Substitutions in a minibinder against a cold-shock protein

The target is a cold-shock protein from Alphaproteobacteria.

Target sequence: MSYNGIDDEPGDLREIEGVVKWFNTVKGFGFVTPSDGSNDAFLHLSVLRDAGYSTLQPGVTISCMVSSRSKGLQVTRILQVDESTAEPAPQPSSRNASQVAEPVGPASDFVDATVKWFNADKGYGFVCQVDKERDVFIHMVTLRRSGVRELEAGQTVKVRIAEGPKGPQATEICT

Starting binder sequence: SPMSDKELKKALTKSINDMVEYYLSDEGLKKEVKKMLLKDMKKLLKTGGKYAAKRMILLGASIVDIIYFMVEYVENQ

A model of the two together, with the target as the first chain:
Amino acid sequence: MSYNGIDDEPGDLREIEGVVKWFNTVKGFGFVTPSDGSNDAFLHLSVLRDAGYSTLQPGVTISCMVSSRSKGLQVTRILQVDESTAEPAPQPSSRNASQVAEPVGPASDFVDATVKWFNADKGYGFVCQVDKERDVFIHMVTLRRSGVRELEAGQTVKVRIAEGPKGPQATEICT
Amino acid sequence: SPMSDKELKKALTKSINDMVEYYLSDEGLKKEVKKMLLKDMKKLLKTGGKYAAKRMILLGASIVDIIYFMVEYVENQ
Repeated sequence: MSYNGIDDEPGDLREIEGVVKWFNTVKGFGFVTPSDGSNDAFLHLSVLRDAGYSTLQPGVTISCMVSSRSKGLQVTRILQVDESTAEPAPQPSSRNASQVAEPVGPASDFVDATVKWFNADKGYGFVCQVDKERDVFIHMVTLRRSGVRELEAGQTVKVRIAEGPKGPQATEICT
Repeated sequence: SPMSDKELKKALTKSINDMVEYYLSDEGLKKEVKKMLLKDMKKLLKTGGKYAAKRMILLGASIVDIIYFMVEYVENQ
């Protein structure tokens, strides 16, 4: 019997199609969401480089071999890459700080806040209030709905804040 | 009820450990990824982003989503 009670052997290898969820080049890894509804597949930079890529954008479609892990998958080899399905460069109308989630609670009146940072490439950022430790999440969609084109770190703004599923979130912004 | 910073650190450490054990097989890679993510966790705990992480954990966000948030937040500090 070749199995000896440890789970360090690779799982069954199979071919899947999936979409890049995200890839972080500094960390050298990311995740792929299989089209068949399986758990996410881990993607390491070494596997990506073996296929001739240094990174993949979110939304890129790949065909790959995966091995099963205890709860998820690990990409072992990339077979094909279709970059035509990549998510577009960050645009004001949509951003990937997840989808724009509806806040559950009522919005506040406008309060003063300072932009901590806003990453236009990622489509989100955070503002902070005087005397509060909780950063307030702000999505680019909120900027667009409010007629604001861009934010800079240190900029003073007014925001309405509501409790969202991931904590306090700006629902409106005024510069 | 609010989560303490000690409880957050424990939960994030568990998420990091679970991610490497659930998704990776190579022991060297597990150690490398764990080291990188523990460093990011230490940075997150010194910022206001810890409150967003507390909320995500309380609402049952997935390990992958928690790791993504932490890595991206710290990278943009």

Every structure and binding effect described here is a computational prediction, not a measurement.

1. What does Ala52Tyr/Asn76Ile do to a binder whose Ala52, in helix 3, grazes target Lys166 and whose Asn76, in helix 4, rests on target Trp117? The ranking hardly moves, and the starting design stays. Tyr52 lies against target Phe126 and Lys166, while Ile76 has no lasting partner. The substitutions may offset each other, or neither may matter much.

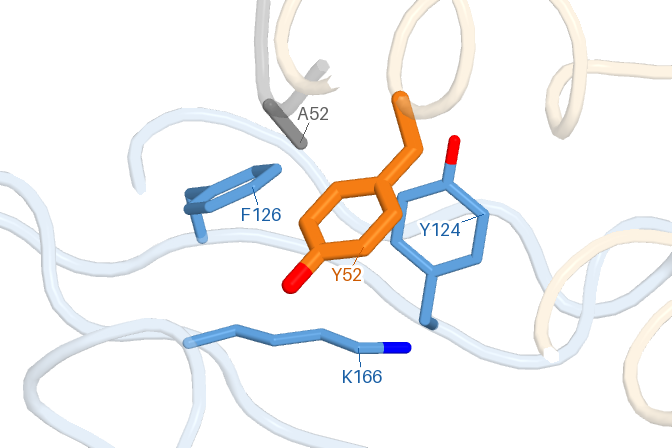
Ala52Tyr is shown with the old side chain in gray, the new one in orange, and target Tyr124, Phe126 and Lys166 in blue. Here and below, any dashes link polar atoms that lie close in one sampled model; the description keeps to bonds found in a majority of the models.

2. Binder Asp65, in helix 4, forms a salt bridge with target Lys21, so what follows from Asp65Thr? The result is a large predicted loss, and the substitution is dropped. The variant cannot be placed reliably on the target. Threonine is polar but uncharged, which suggests that the charge pair helps to anchor the binder.

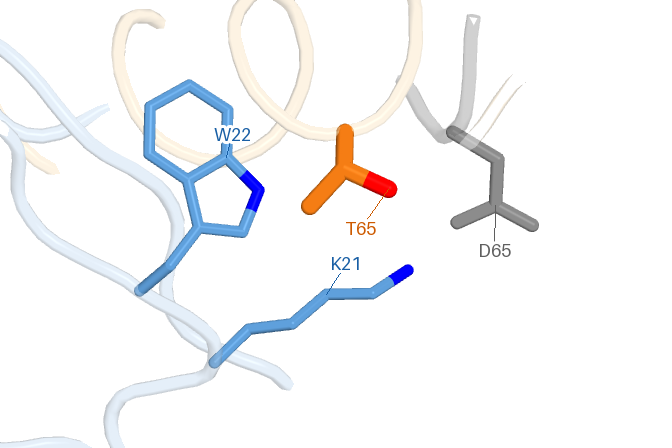
Asp65Thr is laid onto the earlier design's pose, beside target Lys21 and Trp22.

3. How does Tyr23Ile/Leu24Ala fare, given that binder Tyr23 in helix 1 touches target Phe31, Phe42 and Gly72, and the adjoining loop residue Leu24 also meets Phe42? It ranks lower and is set aside. Ile23 reaches only target Phe42, and Ala24 makes a backbone hydrogen bond to target Gln74. The smaller side chains probably cover the aromatic surface less well, though their effects cannot be separated.

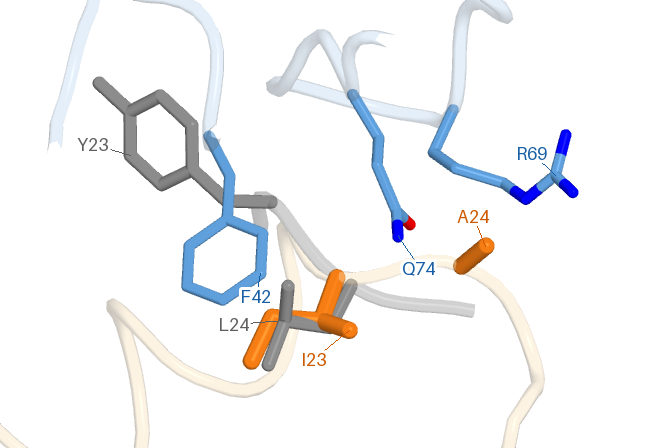
Tyr23Ile/Leu24Ala appears with target Phe42, Arg69 and Gln74, the old binder laid onto the new pose.

4. With binder Tyr22 in helix 1 against target Lys71, and binder Val33 in helix 2 against target Phe29, what comes of Tyr22Asp/Val33Ile? The modelled interface improves, making this the best design so far. Asp22 keeps the Lys71 contact, hydrogen-bonds to target Ser70 and pairs backbone to backbone with target Gly72. Ile33 spans target Phe29 and Phe42, while binder Tyr73 loses its hydrogen bond to target Lys116. Better pairing with the target loop, fuller hydrophobic packing or both could be responsible.

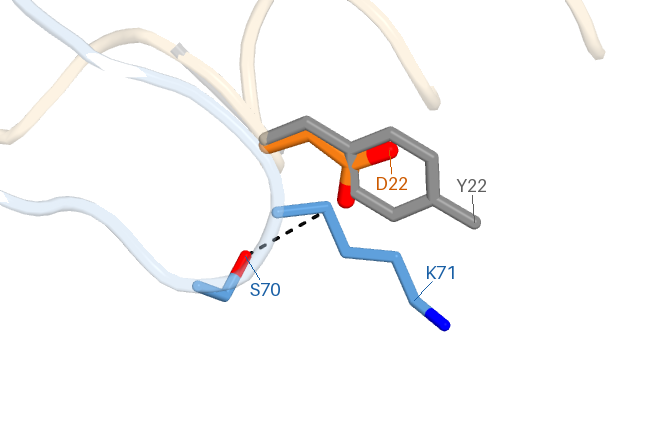
Tyr22Asp is seen beside target Ser70 and Lys71, with the old binder laid onto the new pose.

5. What happens with Asp65Tyr/Tyr73Met in helix 4, where binder Asp65 pairs with target Lys21 and binder Tyr73 lies against target Trp117 and Ala153? The variant ranks far lower than the best design so far and is discarded. No dependable bound arrangement emerges. Removing the salt bridge may be enough to explain this, as in trial 2, so the effect of Met73 is unknown.

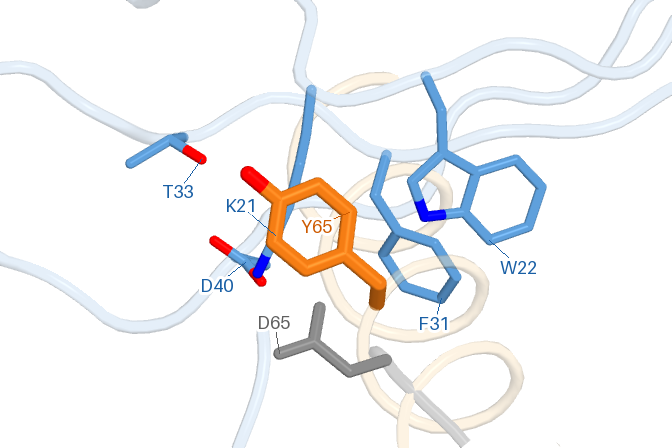
Asp65Tyr is overlaid on the earlier pose, near target Lys21, Trp22, Phe31 and Asp40.

6. Binder Asn76 now hydrogen-bonds to target Asn119, so what does Asn76Asp bring? There is no clear predicted gain or loss, and Asn76 stays. Asp76 keeps the bond and nestles against the same residue. Elsewhere, binder Ala52 meets target Phe126 and binder Arg55 hydrogen-bonds to the backbone of target Lys166. An amide and a carboxylate can both accept a hydrogen bond, which may make them interchangeable here.

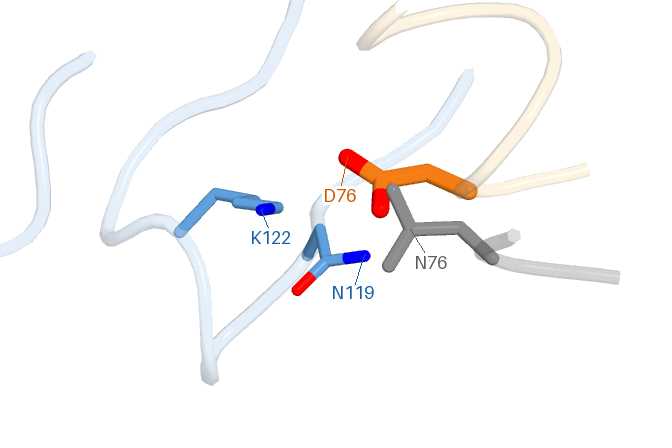
Asn76Asp is drawn with target Asn119 and Lys122.

7. What is the effect of Val71Ile, at a helix 4 position where the binder's valine touches target Asn24 and Lys27? It brings a predicted gain and joins the best design so far. Ile71 keeps both neighbours and also reaches target Trp22 and Phe29, while binder Tyr51 settles against target Glu133. The extra carbon probably fills space beside the aromatic rings while preserving valine's branched shape.

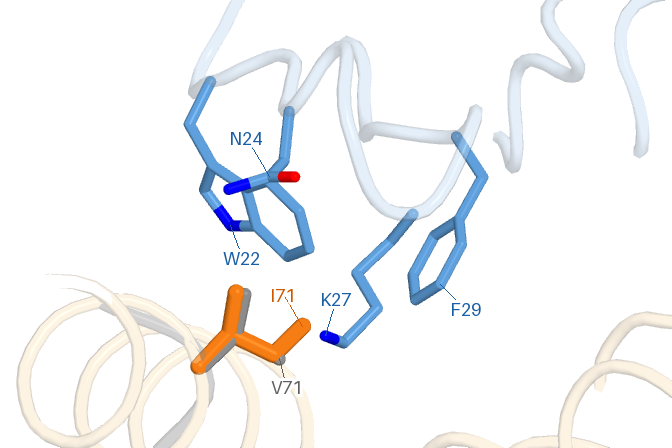
Val71Ile sits among target Trp22, Asn24, Lys27 and Phe29, with the old binder laid onto the new pose.

8. Binder Leu29, in helix 2, leans on target His44, so where does Leu29Ile rank? It comes out about level, and leucine is kept. Ile29 touches the same histidine, and binder Ser25 gains hydrogen bonding to target Gln74 without evident benefit. This spot seems to accept either branching pattern in a hydrophobic side chain of this size.

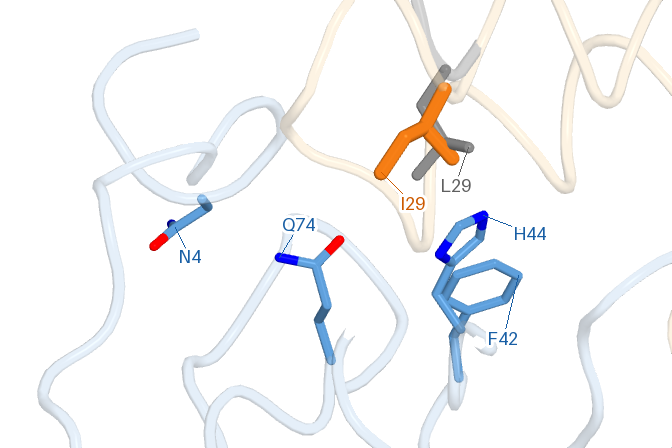
Leu29Ile is shown with target Phe42, His44 and Gln74.

9. What does Leu24Gly/Glu72Asp do, when binder Leu24 rests on target Phe42, and binder Glu72 in helix 4 has a hydrogen bond to target Asn24 and a salt bridge to target Lys122? The modelled interface deteriorates sharply, and neither substitution is kept. Gly24 only brushes target Arg69 and Gln74. Asp72 retains the salt bridge but bonds to target Tyr124 in place of Asn24, and binder Lys50 pairs with target Glu133. Lost packing, a floppier loop or the shorter acid could each contribute.

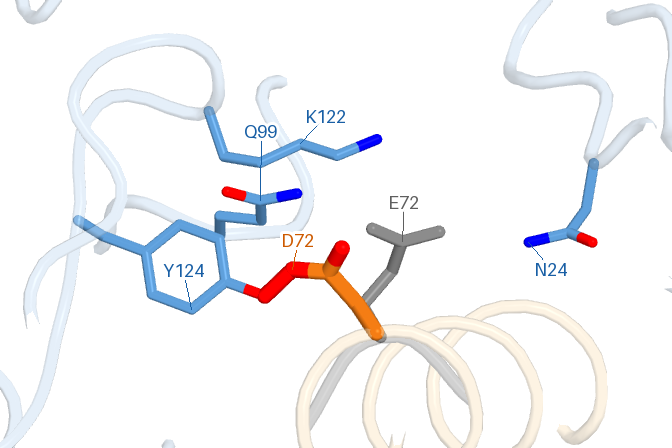
Glu72Asp is pictured with target Asn24, Lys122 and Tyr124.

10. How does Ala52Tyr behave alone, with binder Ala52 just within reach of target Lys166? The ranking is essentially unchanged, so alanine remains. Tyr52 contacts target Phe126, Phe137 and Lys166, and binder Gly49 adds a backbone hydrogen bond to target Asp135. The contacts do not explain why this brings no predicted gain, but the result agrees with trial 1.

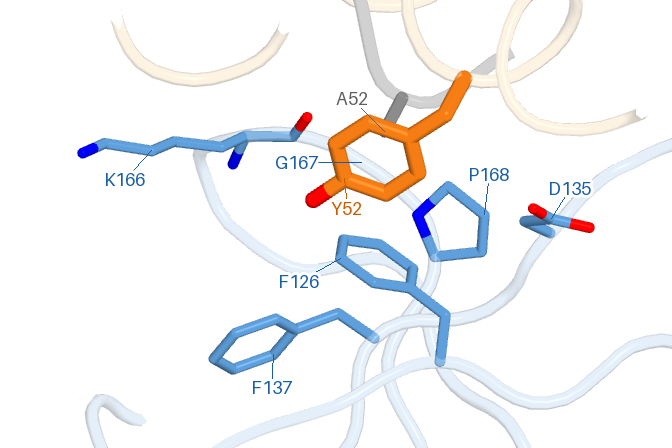
Ala52Tyr appears with target Phe126, Asp135, Phe137 and Lys166.

11. Binder Asp22 lies against target Lys71 and makes backbone-to-backbone hydrogen bonds with it and with target Gly72, so what follows from Asp22Glu? The two designs rank about equally, and Asp22 stays. Glu22 still touches Lys71 and keeps the bond to Gly72, though not the one to Lys71. Since the pairing runs through the backbone, the length of the acid probably matters little.

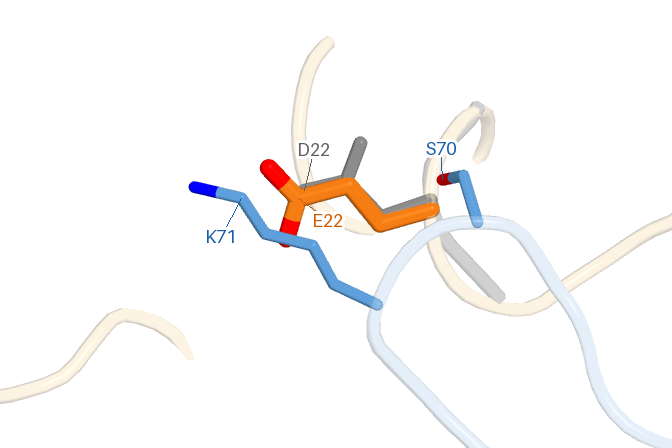
Asp22Glu is drawn beside target Ser70 and Lys71, the old binder laid onto the new pose.

12. What comes of Val64Ser/Glu75Asp in helix 4, where binder Val64 sits against target Lys21, Trp22 and Phe31, and binder Glu75 hydrogen-bonds to target Asn24? A predicted loss follows, and the pair is dropped. Ser64 still touches Phe31 and hydrogen-bonds to target Lys21, Asp40 and, through a backbone group, Trp22. Asp75 keeps the Asn24 bond and adds a salt bridge to target Lys27. The pose shifts, bringing binder Ile67 onto target Trp22 but breaking the salt bridge from binder Glu72 to target Lys122 and parting binder Phe69 and Tyr73 from target Phe126 and Trp117. The new polar bonds may not repay the cost of burying polar groups, although either substitution could be the cause.

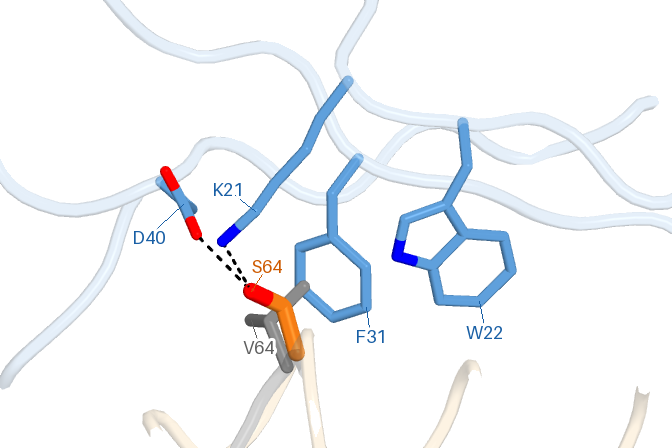
Val64Ser is seen with target Lys21, Trp22, Phe31 and Asp40, the old binder laid onto the new pose.

13. What does Leu24Phe do in the binder loop, where leucine contacts target Phe42? It ranks far lower and is not carried forward. Phe24 meets target Phe42 and Gln74, and binder Tyr23 gains contacts with target Asp40, Leu73 and Gln74. However, binder Met19 leaves target Phe29 and Phe42, and binder Ser25 no longer rests on target Arg69. The ring may disturb its neighbours' packing. Since the designs with alanine or glycine here also rank lower, leucine's size and shape seem to fit best among those tried.

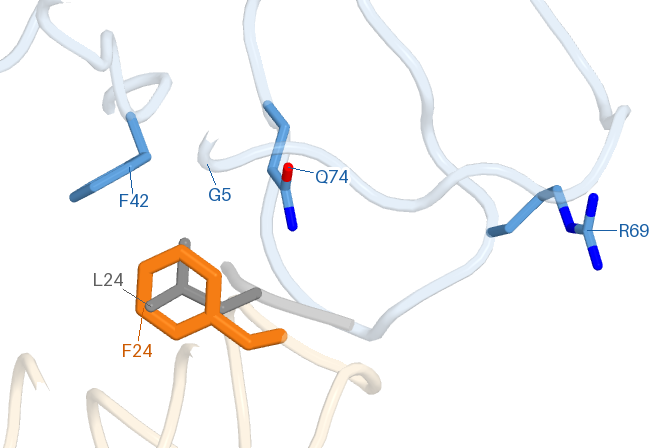
Leu24Phe is shown near target Phe42, Arg69 and Gln74.

14. How does the binder respond to Asp65Ser, which puts a small hydroxyl-bearing side chain in place of the acid paired with target Lys21? The predicted loss is large, and Asp65 stays. The binder's position on the target becomes uncertain. Serine, threonine and tyrosine differ widely in size, yet all accompany this result, pointing to the missing negative charge as the likely cause.

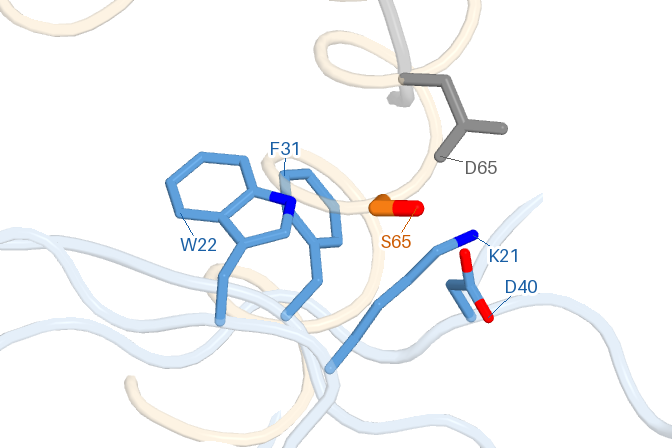
Asp65Ser is laid onto the earlier pose, beside target Lys21, Trp22, Phe31 and Asp40.

15. What is the effect of Tyr51Arg/Leu59Asn in helix 3, where binder Tyr51 hydrogen-bonds to target Glu133 and lies against it and Arg134, and binder Leu59 skims target Pro165? The modelled interface improves, and both substitutions are kept. Arg51 forms a salt bridge with target Glu152, while Asn59 has no consistent partner. The pose shifts, with binder Phe69 leaving target Phe126 and binder Tyr73 leaving target Trp117 and Asp135. The new charge pair is a plausible reason, but neither substitution is tested alone.

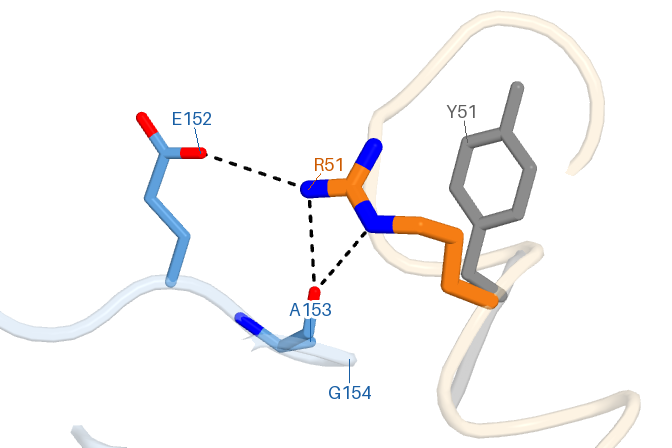
Tyr51Arg appears with target Glu152, Ala153 and Gly154, the old binder laid onto the new pose.

The best design overall carries Tyr22Asp/Val33Ile/Tyr51Arg/Leu59Asn/Val71Ile, from trials 4, 7 and 15. It ranks far higher than the start, and its interface is predicted with confidence.

Final binder sequence: SPMSDKELKKALTKSINDMVEDYLSDEGLKKEIKKMLLKDMKKLLKTGGKRAAKRMILNGASIVDIIYFMIEYVENQ

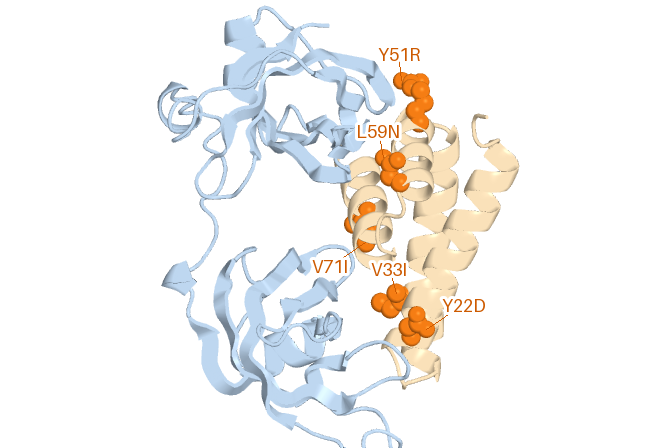
The whole final complex is shown with the target in pale blue, the binder in pale orange and the side chains that differ from the start as orange spheres.

The predictions favor a binder that covers the target's aromatic patch of Trp22, Phe29, Phe31 and Phe42 with well-fitted, largely hydrophobic side chains. Binder Met19, Tyr23, Leu24, Ile33, Leu37, Val64, Tyr68 and Ile71 provide this cover, with the most direct support for leucine at 24 and isoleucine at 71.

Around that patch, they favor aspartate at binder position 65, facing target Lys21. Either acid serves at binder position 22, whose backbone pairs with target Gly72. Binder Glu72 and Glu75 hydrogen-bond to target Asn24, and binder Arg51 reaches target Glu152, though the evidence for these comes only from paired substitutions.

The main things to avoid in the binder are a neutral residue at 65 and phenylalanine at 24, and, less certainly, smaller side chains at 23 and 24 or a polar one at 64. Extra contacts alone need not give a predicted gain, as tyrosine at binder position 52 shows.